# A minibinder for bacterial ribosomal protein bS6

The starting design is a 69-residue minibinder that lays a strand and a helix against the sheet of bS6, a protein of the bacterial small ribosomal subunit. All structures and outcomes here come from computation, not measurement.

Target: MNPNKRNYKATFILDNRGKEDSVDQIIEGVKKEIAAVHGEVTAVEQLGRRDFVRVTDDKFPAGVYVQVNFSAPAEATAQLHERLRLNDSVYRALVEKA

Starting design: GIIPITVDGRTFTAFADSEYDIAMPTFFAFMVAGSKASVEQFRRFLRGRVRDERAIEDALDRYRAWRAQ

Backbone model:
């Protein structure tokens, strides 16, 4: 048990269009990013591909939604967001306390 | 920067580079939360955070489309 860690749930919207990586490979990359900020992944749930009903950018008509539960120090969530902004396969990330 | 978005008592954090970039994470937070907020309630929420009318209207178009499902 790590008393300085808190439980989080993140929803990732992944973009694998035109990329050589599979969805599974992208998810492994996200898990490494979580580990890099001293997070520990406790669950992964793939919610599947969701189309946007209306698209204003033809380059992103759909995304793969994945939810990840993890424990991490409180400061880790901001560091995670900073790392993920540089990850071309992650379109959006939303993090909440679990 | 990292912004908080509170929907139906749940607080999400997201990264936003600009006011335009605040509107889209806000839409996604409402969608992930499964919010029942009306289009007008969503507009009012955005106006409290976003001044760019084009960003607001773009997010509203997406919200309307999502609500119509």
């Amino acid at each position: 048990m790590n008393p300085n860690k808190r439980n989080y749930k993140a929803t990732f919207i992944l973009d694998n269009r035109g990329k050589e990586d599979s969805v599974d490979q992208i998810i492994e990359g996200v898990k490494k990013e979580i580990a890099a900020v001293h997070g520990e992944v406790t669950a992964v749930e793939q919610l599947g591909r969701r189309d946007f009903v209306r698209v204003t950018d033809d380059k992103f008509p759909a995304g793969v939604y994945v939810q990840v539960n993890f424990s991490a120090p409180a400061e880790a969530t901001a560091q995670l967001h900073e790392r993920l902004r540089l990850n071309d396969s992650v379109y959006r990330a939303l993090v909440e306390k679990a | 920067g990292i912004i908080p978005i509170t929907v139906d008592g749940r607080t999400f954090t997201a990264f936003a580079d600009s006011e335009y970039d605040i509107a889209m994470p806000t839409f996604f937070a409402f969608m992930v939360a499964g919010s029942k907020a009306s289009v007008e309630q969503f507009r009012r929420f955005l106006r409290g955070r976003v001044r760019d009318e084009r960003a607001i209207e773009d997010a509203l178009d997406r919200y309307r489309a999502w609500r119509a499902q």

On the binder's second strand, T13 pairs backbone to backbone with target V95 and hydrogen-bonds to target H81, flanked by binder F12 and F15. From the first helix, binder F28, M31 and V32 cover a patch including target I13, Y65 and L94, while binder D21 pairs with target R92. The third helix reaches the target loop at V53 and R54. Each variant is compared with its parent, the best design so far.

## 1. A29I

Carrying A29I, the binder is predicted to bind about as well as the parent, which stays. Isoleucine on the first helix packs against target L94, which alanine only grazes. However, binder F12 leaves L94 and binder D21 loses its salt bridge to target R92, so gains and losses may cancel.

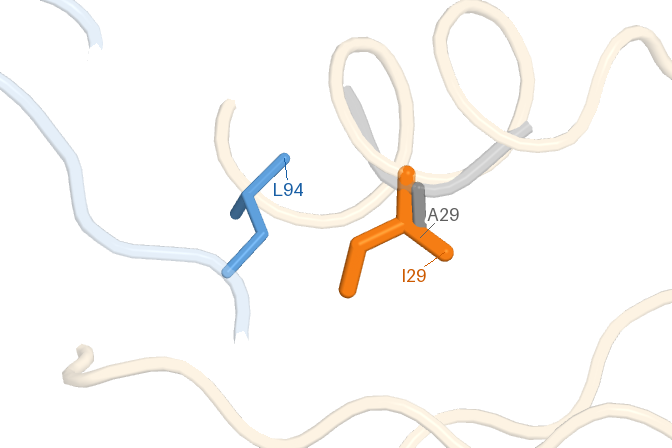
A29I beside target L94, with the old side chain gray, the new one orange and the target blue. Each close-up shows one of several predicted models, with close polar atoms joined by dashes; the text follows the consensus of the predictions, so the two can differ.

## 2. F12V/D61E

Taken together, F12V/D61E appears in the model to disfavor binding severely, and is dropped. No reliable pose emerges. Valine may be too short to cover target L94 and E96 as the ring does. Binder D61, on the third helix, has no consistent target contact, but its replacement cannot be cleared of blame.

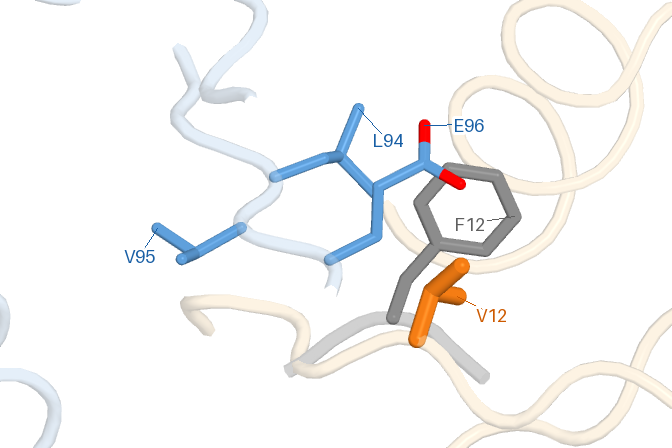
F12V with target L94, V95 and E96.

## 3. Q69E

Q69E has essentially no predicted effect, so the parent stays. The binder's last residue exchanges packing on target V53 for a salt bridge to target R50, perhaps worth little at a mobile chain end.

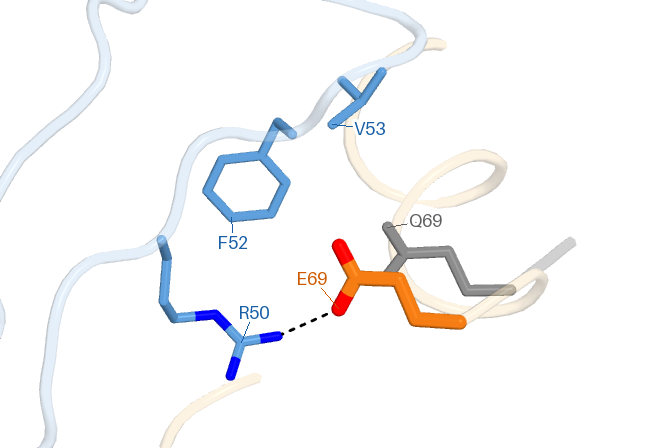
Q69E with target R50, F52 and V53.

## 4. A14M/V32D

Our calculations indicate that A14M/V32D strongly disfavors complex formation, and it is discarded. The variant has no trustworthy pose. Binder V32 rests on target T11 and L94, where burying a carboxylate should be costly. Methionine might also crowd the second strand, where binder A14 skims target H81, A93 and L94.

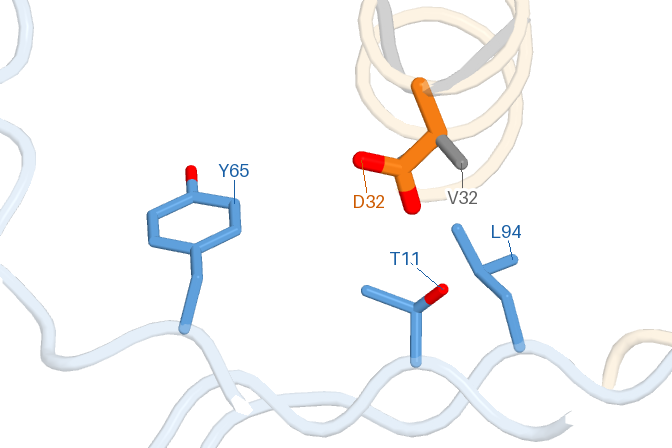
V32D laid onto the parent's pose, with target T11, Y65 and L94.

## 5. Y20E/R62E

For binding to bS6, Y20E/R62E is predicted to be beneficial, and it becomes the parent. Binder R62 only brushes target F52 and D57, whereas glutamate packs on F52 and V53 and hydrogen-bonds to the backbone of V53 and R54. Binder D58 also gains a salt bridge to target R54.

An acid suits this arginine-flanked loop. Position 20, on the first helix, makes no steady contact before or after, so R62E is the likelier contributor, though it is not tested alone.

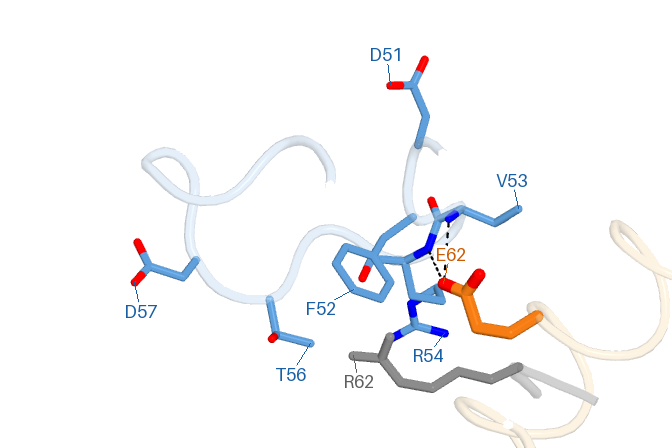
R62E with target D51, F52, V53, R54, T56 and D57.

## 6. F12R/F28M

In silico, the affinity of F12R/F28M declines relative to the parent, which is kept. Arginine preserves the packing on target L94 and E96 and adds a salt bridge to E96. Methionine, however, gives up the ring's contacts with target F52, Y65 and Y91, and binder T13 loses its hydrogen bonds to target H81. That disturbance may outweigh the new charge pair.

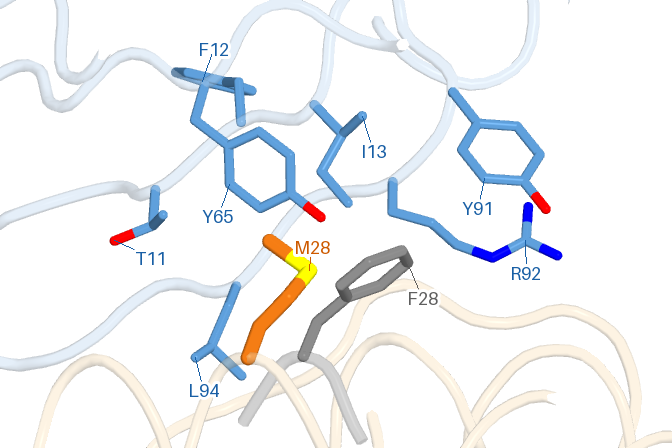
F28M with target T11, F12, I13, Y65, Y91, R92 and L94.

## 7. F12Y/F15L

With F12Y/F15L, the modelled interaction matches that of the parent, which remains in place. Tyrosine covers target L94 and E96 as phenylalanine does, while leucine keeps the packing on target R85 and adds H81. Both look like conservative exchanges.

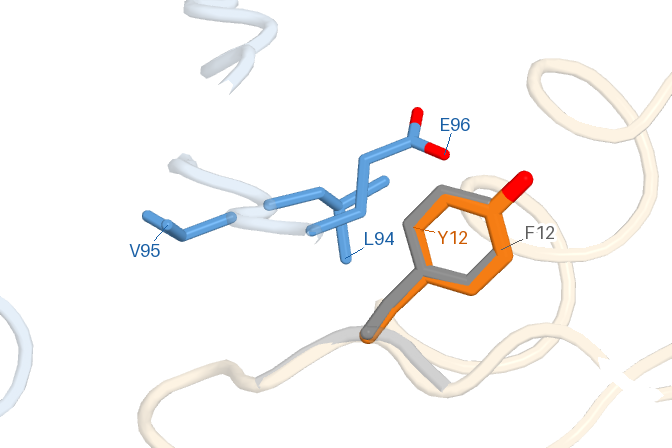
F12Y with target L94, V95 and E96.

## 8. A14D

Taken on its own, A14D is predicted to disfavor binding and is not kept. Aspartate gains a salt bridge to target R92, while binder M31 loses its packing on target R50. The contacts do not fully explain the decline; a charge so close to target A93 and L94 may be costly to desolvate.

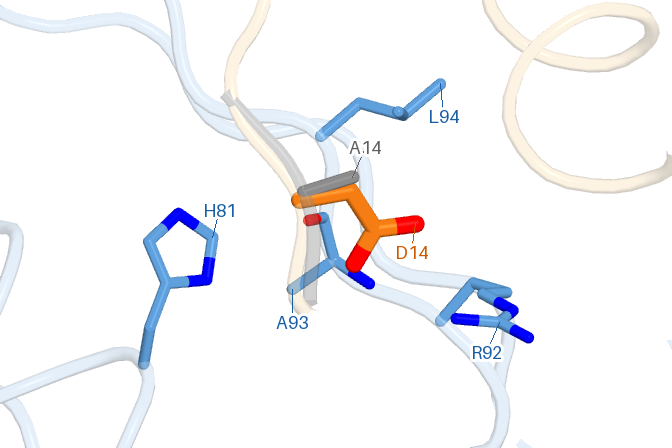
A14D with target H81, R92, A93 and L94.

## 9. A29M

A29M is computed to be highly unfavorable and is set aside. No dependable pose is found. Since isoleucine is tolerated beside target L94, albeit in an earlier parent, the trouble may be methionine's longer reach rather than bulk as such.

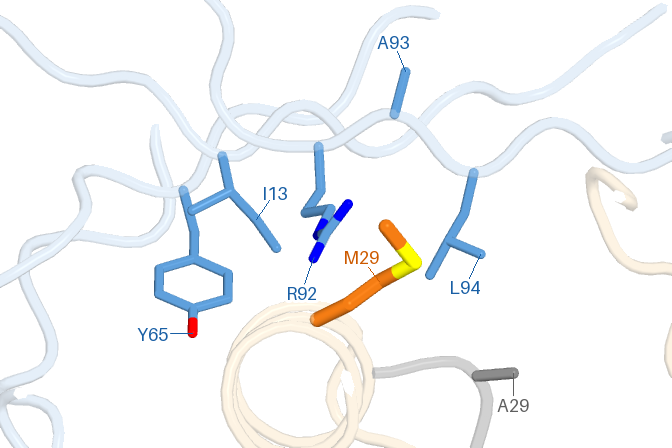
A29M laid onto the parent's pose, with target I13, Y65, R92, A93 and L94.

## 10. F15Q/F28E

The calculations indicate that F15Q/F28E favors complex formation, making it the new parent. Where F15 simply packs on target R85, glutamine also hydrogen-bonds to R85, E82 and the backbone of H81. Glutamate at 28 gives up much of the ring's packing but stays on target I13 and forms a salt bridge to R92. Both sites offer polar partners that phenylalanine cannot hydrogen-bond with, though the credit cannot be divided.

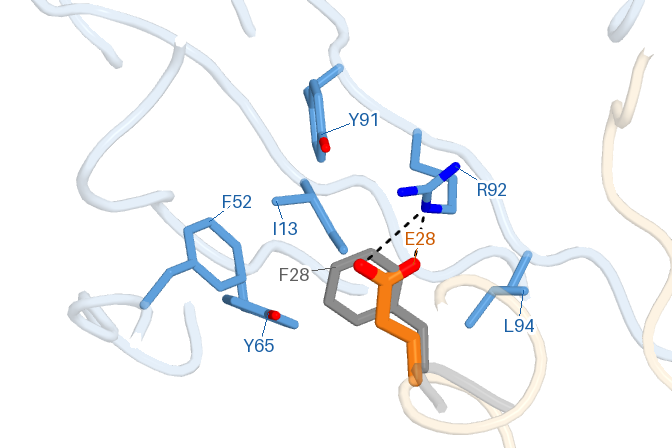
F28E with target I13, F52, Y65, Y91, R92 and L94.

## 11. G1D/F27Y

For binding, G1D/F27Y is predicted to be severely detrimental, and the parent stands. Binder F27, on the first helix, packs against target R50, but tyrosine only grazes V53. Aspartate at the N-terminus loses glycine's faint contact with target R85. Binder E28 also loses its salt bridge to target R92, and binder Q15 its bond to the target H81 backbone, suggesting a wider shift that either replacement could cause.

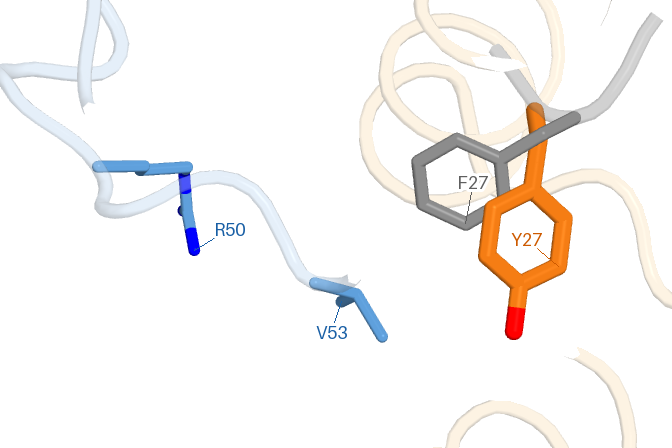
F27Y with target R50 and V53.

## 12. P25N

In silico, P25N improves on the parent's affinity and is carried forward. Proline packs on target R92, whereas asparagine only brushes R92 and L94, so the benefit seems indirect. Binder D21 forms a salt bridge to R92, and binder E28 moves to pack against and hydrogen-bond with target Y65, although binder Q15 loses contact with target H81. Removing proline may let the first helix settle more comfortably.

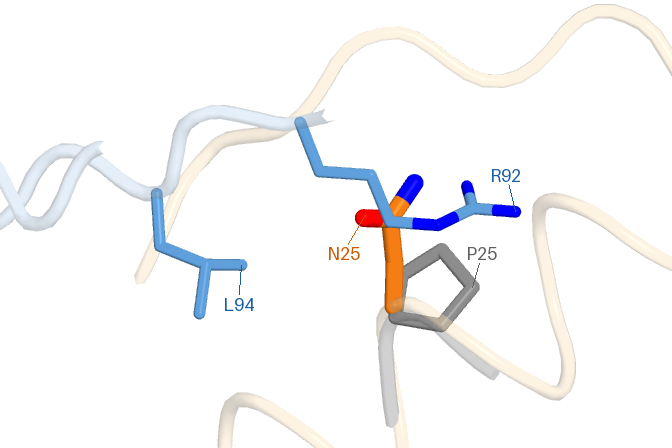
P25N with target R92 and L94.

## 13. T13S

Carrying T13S, the binder is expected to match the parent, which is retained. Serine keeps the strand pairing with target V95 and the hydrogen bonds to H81, and adds a bond to the V95 backbone. The threonine methyl seems dispensable.

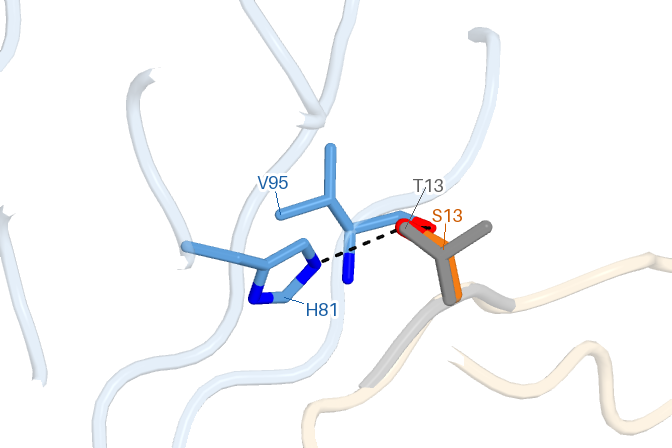
T13S with target H81 and V95.

## 14. Q15H/E28R

As a pair, Q15H/E28R appears in the model to disfavor binding, and is not adopted. Histidine holds target R85 but loses the hydrogen bond to E82. Arginine loses target Y65 and L94 and brings a positive charge close to R92, where repulsion is plausible. The salt bridge from binder D17 to target R85 goes too.

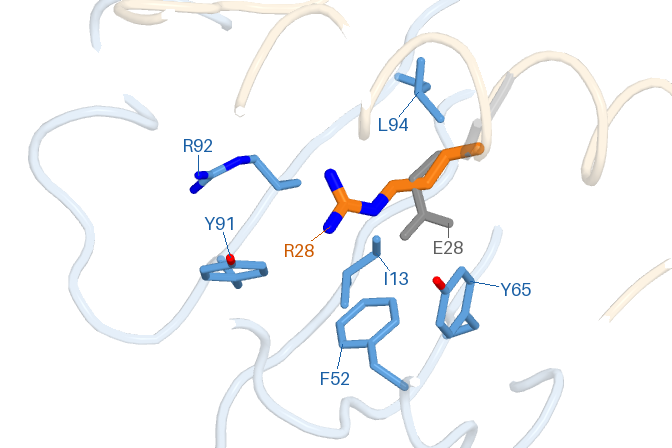
E28R with target I13, F52, Y65, Y91, R92 and L94.

## 15. A14L/E62Q

A14L/E62Q is predicted to be unfavorable, so the parent stays. Leucine, like alanine, only skims target H81, A93 and L94. Glutamine keeps the packing on target F52 and V53 but loses the salt bridge to R50 and the bond to the R54 backbone. This suggests the charge matters, though leucine may share the blame.

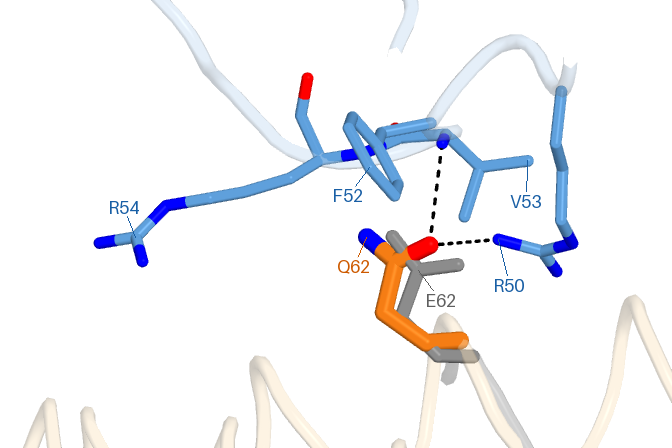
E62Q with target R50, F52, V53 and R54.

## 16. E20K

Our calculations indicate that E20K is neutral toward complex formation, and it is not kept. Both side chains make only glancing contact with target R92, so charge here seems to matter little.

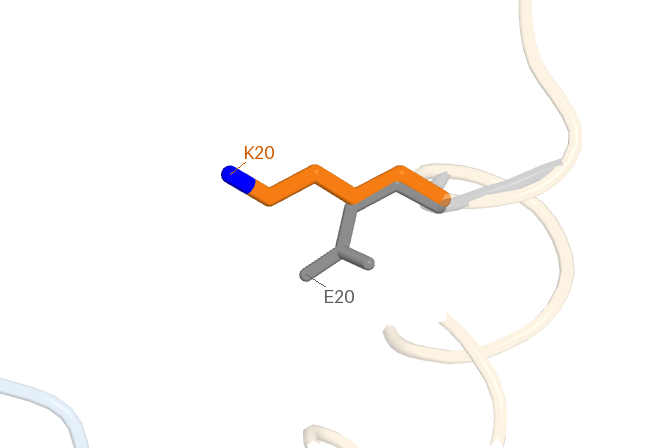
E20K, with no target residue close enough to be drawn.

## What bS6 wants from a binder

The best design carries F15Q/Y20E/P25N/F28E/R62E. It has a confidently modelled interface and is predicted to bind far better than the start.

Final design: GIIPITVDGRTFTAQADSEEDIAMNTFEAFMVAGSKASVEQFRRFLRGRVRDERAIEDALDEYRAWRAQ

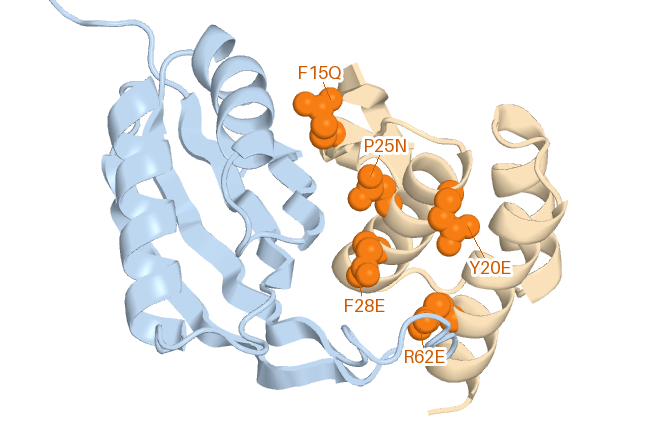
The final complex, with the target pale blue, the binder pale orange and side chains that differ from the start as orange spheres.

The predictions favor a binder strand paired with target V95, with threonine or serine at binder position 13, an aromatic ring at 12 over target L94 and E96, and glutamine at 15 facing target E82 and R85. On the first helix they favor asparagine over proline at 25 and glutamate at 28 near target Y65 and R92, with binder F27, M31 and V32 retained for packing. Acids at binder positions 17, 21, 58 and 62 meet the target's arginines, and E62 also grips the loop backbone. Several of these preferences rest on paired replacements.

The same predictions argue against aspartate at 14 and methionine at 29 and, less directly, against bulk at 14, valine at 12, tyrosine at 27, arginine at 28 or 62 and an acid at 32. A new salt bridge alone does not ensure a predicted gain; the acids that accompany improvements also pack against the target.